# Substitutions in a nanobody against Pcc1

The target is the transcription factor Pcc1 from Bacillariophycidae.

Target sequence: MSNKDNDQATDAYPYACDVKIAFPTATTADIALKVMQVDEEIGNRVRKTLSIDAADPKCLNVAFEAIDAKSLRVSVSSFYDFLVVSLKCFQEFDEEGTTTGA

Starting nanobody, numbered sequentially: QVQLVESGGGLVQAGGSLRLSCAASGFISSIPVMYWYRQAPGKEREWVAAILIPVDGTRYADSVKGRFTISRDNAKNTVYLQMNSLKPEDTAVYYCNVIAKVGRGYWGEYWGQGTQVTVSA

Co-folded model of the target and the binder:
Amino acid sequence: MSNKDNDQATDAYPYACDVKIAFPTATTADIALKVMQVDEEIGNRVRKTLSIDAADPKCLNVAFEAIDAKSLRVSVSSFYDFLVVSLKCFQEFDEEGTTTGA
Amino acid sequence: QVQLVESGGGLVQAGGSLRLSCAASGFISSIPVMYWYRQAPGKEREWVAAILIPVDGTRYADSVKGRFTISRDNAKNTVYLQMNSLKPEDTAVYYCNVIAKVGRGYWGEYWGQGTQVTVSA
């Protein structure tokens, strides 16, 4: 008799990671949100949700959910690669917006 | 794997115009951020213009505002710098710089080889 243990994992995302990133200003966090959102997850293996922290507008929250550990690891790694190469543009855009005032 | 090729540089009289192009090639799935930089002889490389697609914004260095315009052709992964009312002080090598996603998830920063712009008095 093969009674397999079938939980409801086929629609669930059992692997998760939450990341919180603090920026110097709320404007920088908003720029980071908009830029980082362009990197959408393809398919259904990972769900990535970006939001500004409700209590601290300088903080970007990123929630990852994945069907397996490998998909989670790849998605988180890709996110950090994108973040690292983008840091200068967040600073440049915020400084220019502040300094150019008109 | 990503190649950026600048073109459109050359020799022009003061008051003239040039249009620089930067064509990106390779297996590129996204280019959300594009810059133009320049470097005059004996000077440090300086930022000139930026286009940030996700925030629908452009930015310019004070020295070029009102004279230079950055733009993009989405269909061709090409960024442009329209340079009007050129001055001898604009003489420099102009570099394209992008943040791009290559292949299935490989993010990186890429630089072109540069194109010479020379503005004669």

All structures and binding effects described here are predicted by computation, and none has been measured.

Trial 1. With P54A+R59K, binding is predicted to be weaker than for the starting design, which remains the incumbent. In CDR2, P54 rests against the target's helical V35 and V38, whereas the smaller alanine only grazes K34 and V38. Lysine at binder position 59 keeps arginine's contact with target F93 and adds a hydrogen bond to its backbone. Either substitution could be responsible.

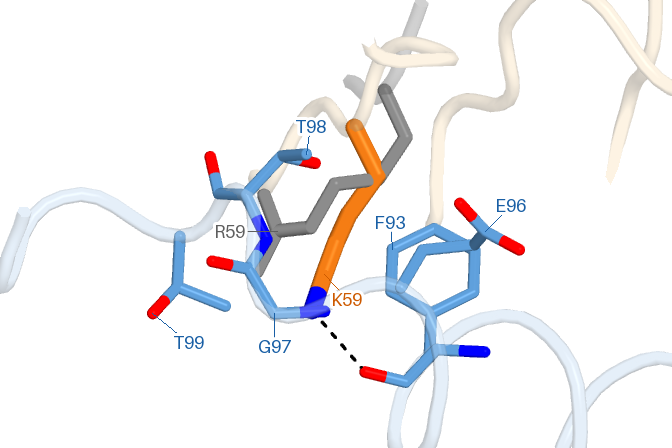
R59K beside target F93, E96 and G97, with the old side chain gray, the new one orange and target residues blue. These views use one predicted model apiece and draw its polar contacts as dashes; some don't hold up in repeat predictions, and the text doesn't count them.

Trial 2. The N97Y+W107K variant is predicted to bind far less strongly than the incumbent. In the incumbent's CDR3, N97 hydrogen-bonds to target K88, while W107 lies against target D39, D81 and F82 and hydrogen-bonds to D39. The variant cannot be placed reliably on the target. Losing the broad tryptophan ring may matter, as may fitting a bulky tyrosine at 97.

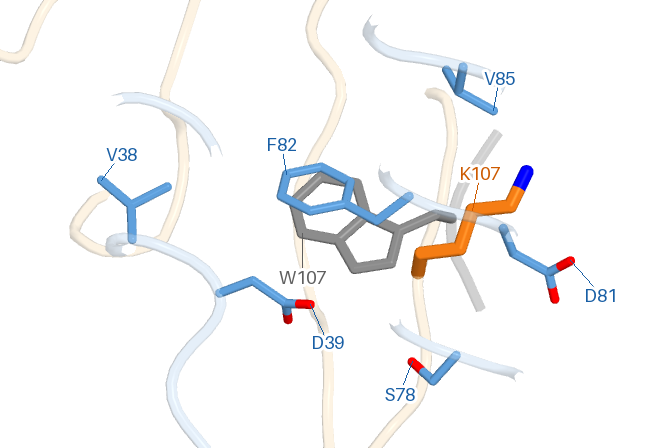
W107K with target D39, D81 and F82.

Trial 3. Where Y35D+G57F is made, predicted affinity is roughly preserved, and the incumbent stays. In CDR1, Y35 lies against target K88 and C89; aspartate gives up these contacts and puts a negative charge near target E92. In CDR2, phenylalanine packs against target F93, which G57 only brushes. A loss and a gain may be cancelling.

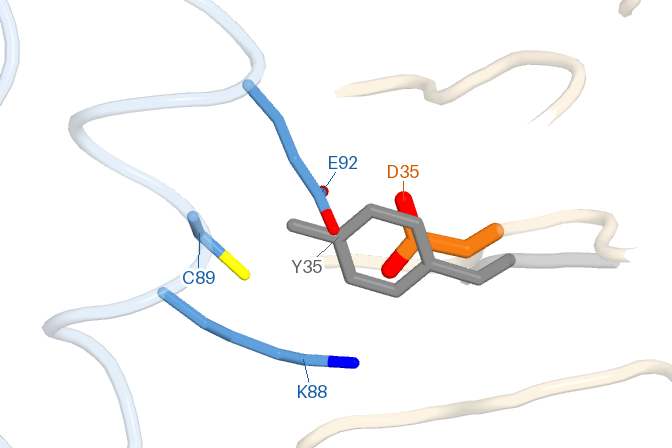
Y35D with target K88, C89 and E92.

Trial 4. If R59Q+G108E were made, binding would probably be severely compromised. Glutamine at binder position 59 still meets target F93 and hydrogen-bonds to the backbone of G97. In CDR3, G108 skims target V85, but glutamate finds no lasting partner, and binder Y35 loses target K88. The loop may need glycine's flexibility, although position 108 is not tested alone.

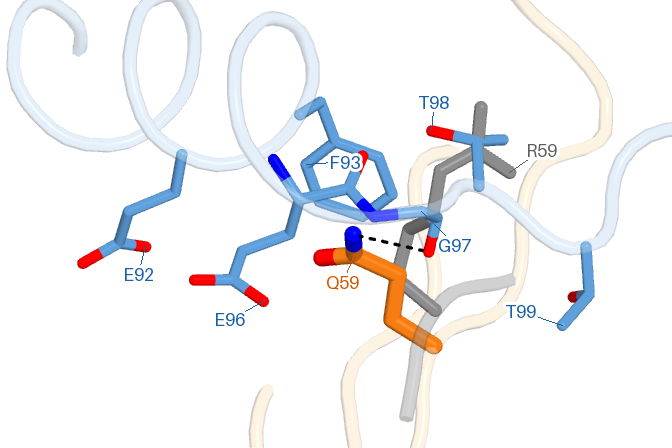
R59Q with target F93, E96 and G97.

Trial 5. The R59K+I99Y variant is expected to bind less strongly than the incumbent. Binder K59 contacts target E92 and F93 and hydrogen-bonds to the E92 backbone. In CDR3, I99 sits against F82, V85 and S86 on a target helix, and tyrosine retains only V85. Binder Y35 also loses target K88 and C89, and binder N97 loses its hydrogen bond, suggesting that the larger ring at 99 disturbs its neighbours.

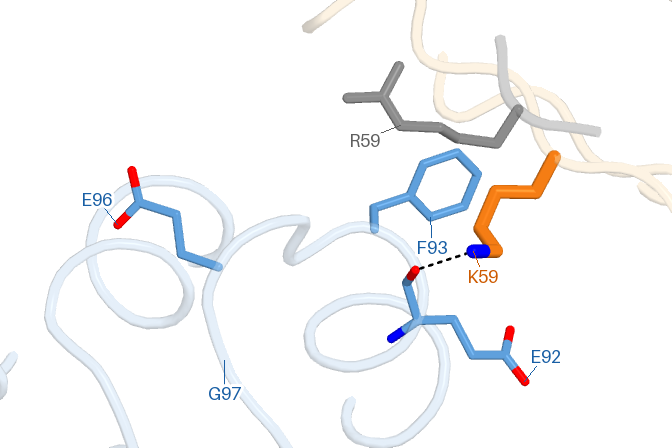
R59K with target E92 and F93.

Trial 6. With G57E+G108R, predicted affinity falls steeply. Glutamate at binder position 57 makes fuller contact with target F93 than glycine does. Arginine at 108 has no stable contact, and the hydrogen bond from binder N97 to target K88 disappears. Large predicted losses now accompany both charges at 108, consistent with a need for glycine, though each comes with another substitution.

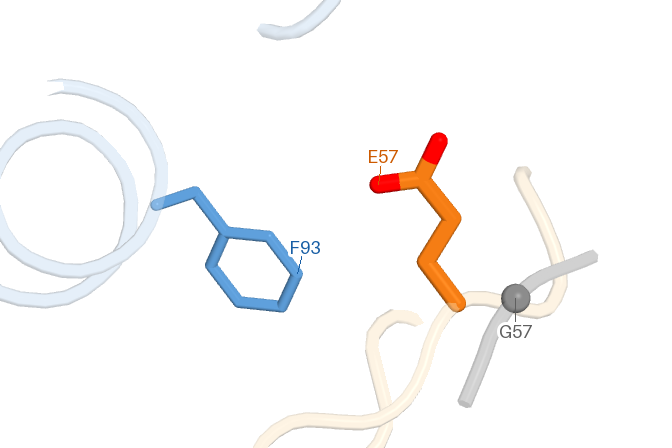
G57E with target F93.

Trial 7. If V33I+V55I were made, binding would probably be improved, and this variant becomes the incumbent. Each substitution adds one carbon to a branched, hydrophobic side chain. In CDR1, I33 keeps valine's contact with target C89 and reaches S86; in CDR2, I55 keeps target K34 and reaches F93. The added packing seems to outweigh the loss of binder P32's contact with target V38 and of the contacts from binder Y35 and N97 to target K88.

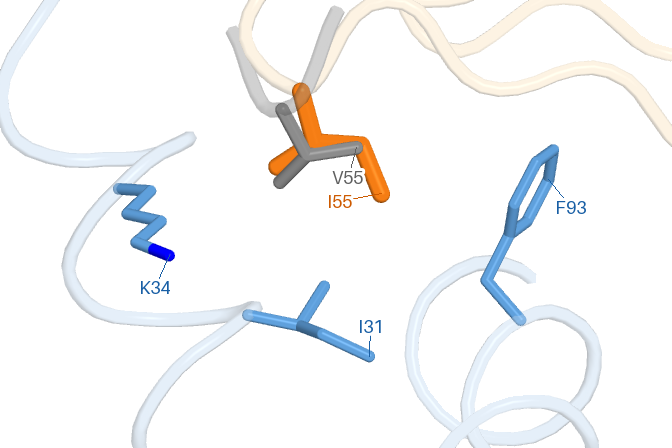
V55I with target I31, K34 and F93.

Trial 8. The I55T+I99L variant is predicted to bind much less strongly than the new incumbent. The smaller, polar threonine at binder position 55 holds target K34 but loses F93. Leucine at 99 keeps target V85 and adds S86, so lost contact is no explanation there. Reduced hydrophobic surface at 55 or altered branching at 99 may be the cause.

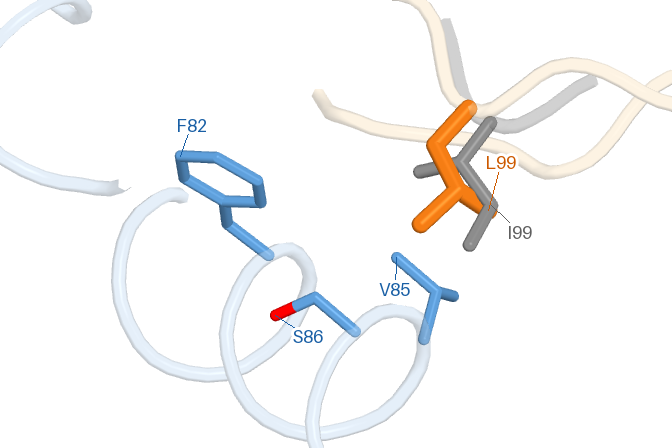
I99L with target F82, V85 and S86.

Trial 9. Where L52W+T58Y is made in CDR2, predicted affinity drops. L52 lies among target V35, C89 and F93; tryptophan keeps the last two and trades V35 for I31. T58 only grazes target F93, and tyrosine makes no lasting contact. Binder I33 loses target S86 and binder A50 loses F93, so tryptophan may be too bulky for this hydrophobic patch.

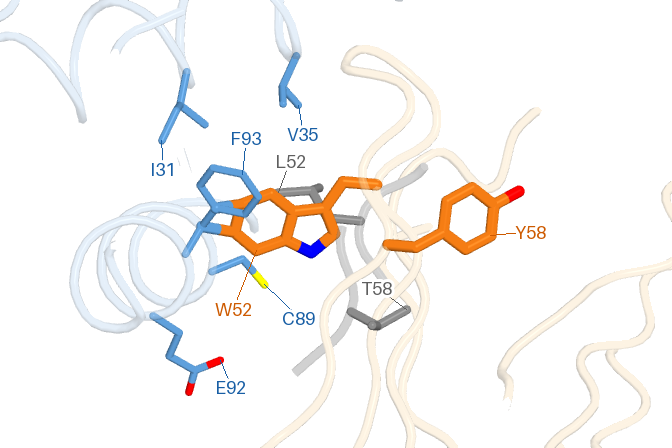
L52W+T58Y with target I31, V35, C89 and F93.

Trial 10. If P54A+G57R were made, binding would probably be strengthened, and the pair is carried into the incumbent. Binder A54 keeps target V38 but releases V35, which binder I33 now contacts. R57 replaces glycine's glancing contact with target F93 by a positive charge near target K34, normally an unfavorable arrangement. These contacts do not readily explain the gain. P54A also appears in the unsuccessful trial 1, so its effect may depend on the accompanying residues.

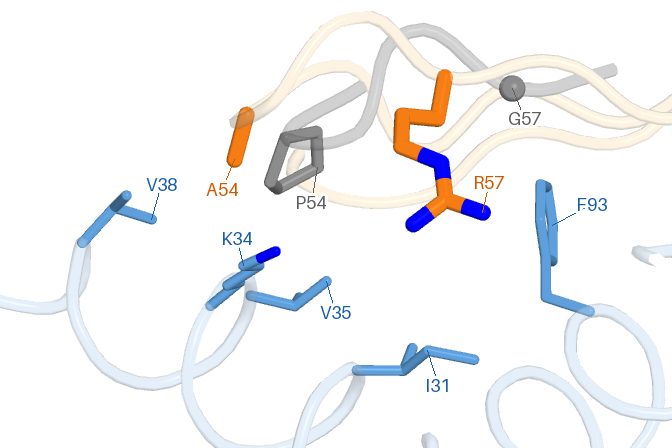
P54A+G57R with target K34, V35, V38 and F93.

Trial 11. The P32A+R59Q variant is modelled as binding less strongly than the incumbent. In CDR1, alanine preserves proline's contact with target F82. Binder R59 now lies along target F93 and E96 and hydrogen-bonds to the backbone of both; the shorter, neutral glutamine keeps the F93 packing, bonds to the E92 backbone and loses E96. A new hydrogen bond from binder Y37 to target K88 apparently does not compensate.

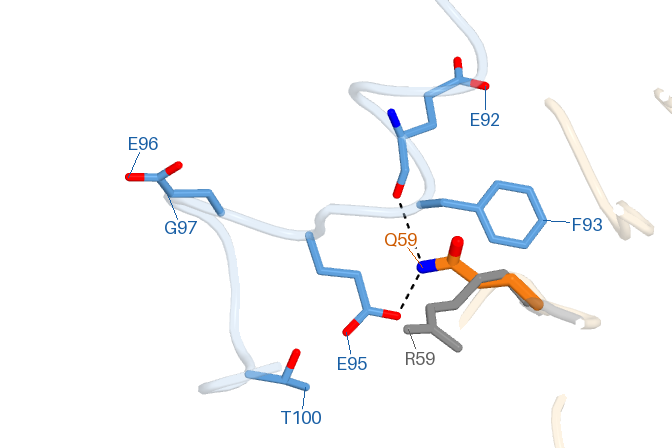
R59Q with target E92, F93 and E96.

Trial 12. With Y35F+L52K, predicted affinity falls sharply, and no dependable bound arrangement emerges. In the incumbent, Y35 contacts target C89 and E92 and hydrogen-bonds to E92 through the hydroxyl that phenylalanine lacks. L52 sits against target V35 and F93. A charge on that hydrophobic patch is the likelier problem, since the earlier design tolerates a more drastic change at binder position 35 in trial 3.

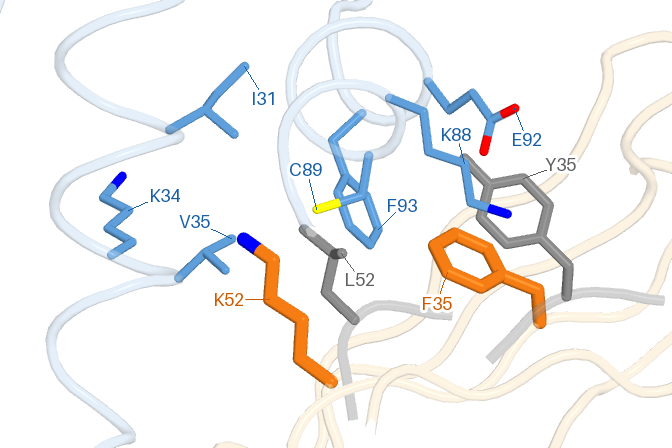
Y35F+L52K with target V35, C89, E92 and F93.

Trial 13. If M34A+V102T were made, binding would probably be about unchanged, so the incumbent is retained. Neither binder position, 34 in CDR1 or 102 in CDR3, holds a steady target contact before or after. Binder A54 gains target V35, and binder Y35 loses its hydrogen bond to target E92, which suggests that this bond is not essential.

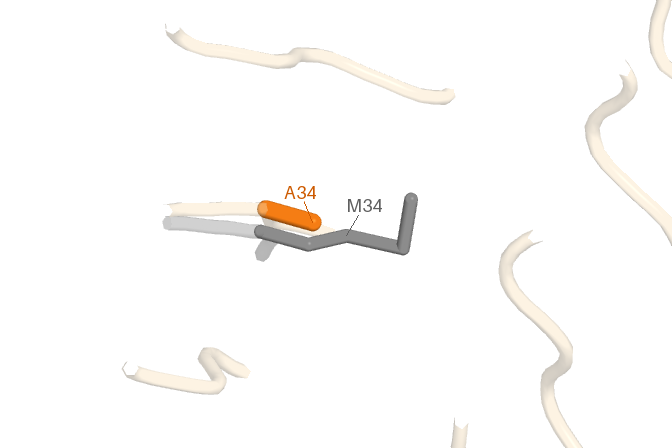
M34A, with no target residue near enough to be drawn.

Trial 14. The I99L+K101Q variant is predicted to bind far less strongly than the incumbent and has no reliable placement on the target. In the incumbent's CDR3, I99 contacts target V85, and K101 forms a salt bridge with D39 in a target loop. Neutral glutamine cannot supply that charge pairing. However, I99L also accompanies the large loss in trial 8, so the salt bridge may not be the whole explanation.

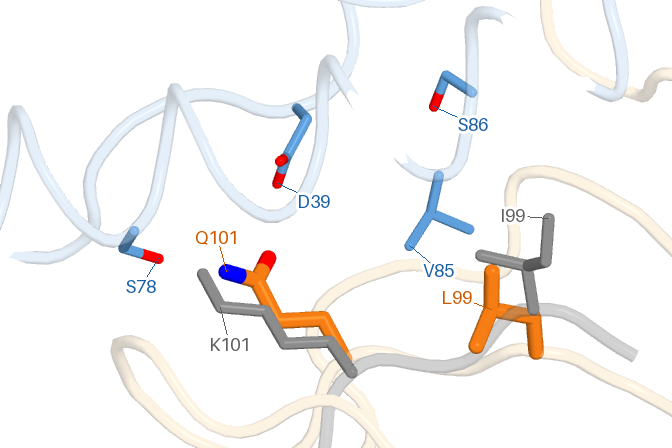
I99L+K101Q with target D39, V85 and S86.

Trial 15. Where L52P+R59I is made, predicted affinity drops heavily and the binder shifts on the target. Proline at binder position 52 keeps target F93 but exchanges V35 for C89. Isoleucine at 59 contacts target E92 and F93 but cannot make arginine's hydrogen bonds. Binder W47, I53 and I55 gain contacts, while A50 and A54 lose theirs and Y35 loses its hydrogen bond. Proline may be distorting CDR2.

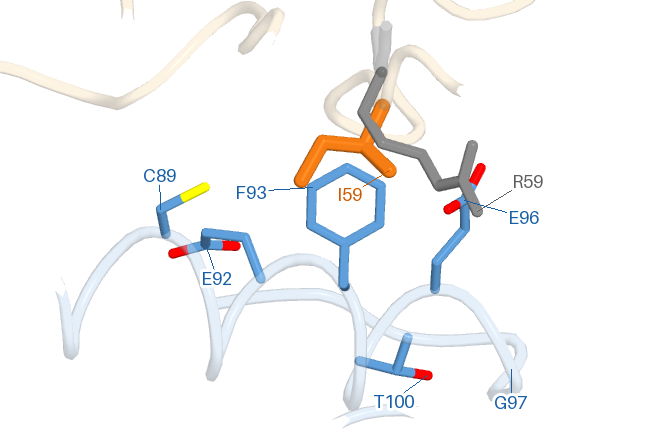
R59I with target E92, F93 and E96.

Trial 16. If I55Y+I99V were made, binding would probably be compromised. Binder I55 now contacts target K34 and V35, and tyrosine keeps only K34. Valine at 99 retains target V85 and adds F82. Elsewhere the binder gains contacts with target V38 and K88 through P32, Y35 and Y37, but loses the A54–V38 and R59–E96 packing and the Y35–E92 hydrogen bond. A poorer fit at 55 is plausible, though not isolated.

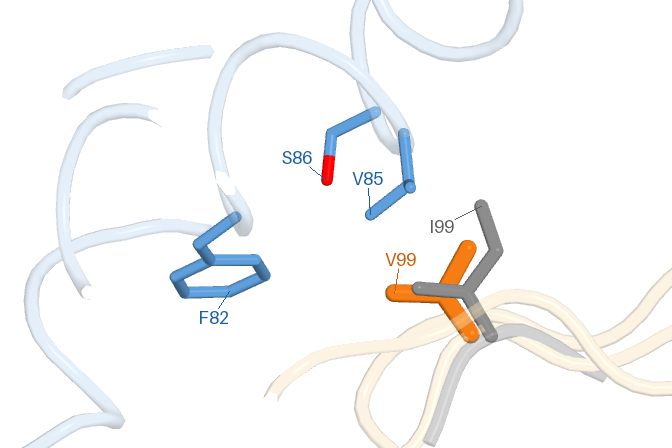
I99V with target F82, V85 and S86.

The best design is the incumbent from trial 10, carrying V33I+P54A+V55I+G57R. It is predicted to bind far more strongly than the starting nanobody, with a confidently modelled interface.

Final sequence: QVQLVESGGGLVQAGGSLRLSCAASGFISSIPIMYWYRQAPGKEREWVAAILIAIDRTRYADSVKGRFTISRDNAKNTVYLQMNSLKPEDTAVYYCNVIAKVGRGYWGEYWGQGTQVTVSA

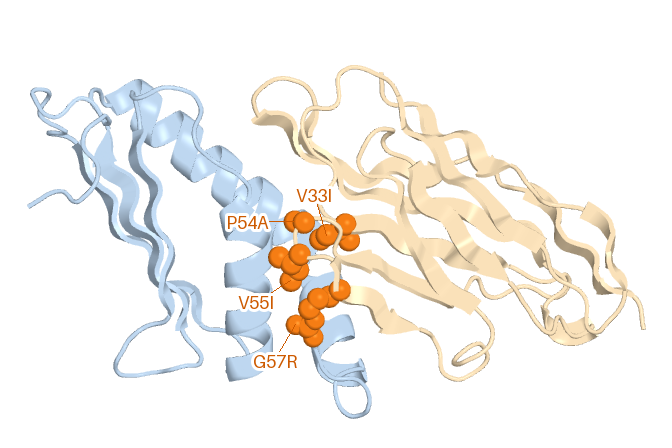
The final complex, with the target pale blue, the binder pale orange and side chains that differ from the start as orange spheres.

The predictions favor medium-sized aliphatic side chains on the target's helical surface. Binder I33 covers target V35, S86 and C89, L52 covers V35 and F93, I55 covers K34 and V35, and I99 covers V85. Binder P32 and W107 meet target F82, and Y35 meets C89 and E92. Around this patch, the predictions favor long, positive side chains facing acidic target residues: K101 at D39, and R59 and framework K65 at E96. A54 and R57 are favored as a pair, for reasons that remain unclear.

Because every trial pairs substitutions, the cautions for individual positions are inferences. The predictions argue against bulky, charged or proline residues at binder position 52, polar or aromatic residues at 55, and charged residues in place of G108. They also favor leaving R59, I99, K101 and W107 intact, since every variant that replaces one of them is predicted to bind less well, even when the substitution is as mild as I99L.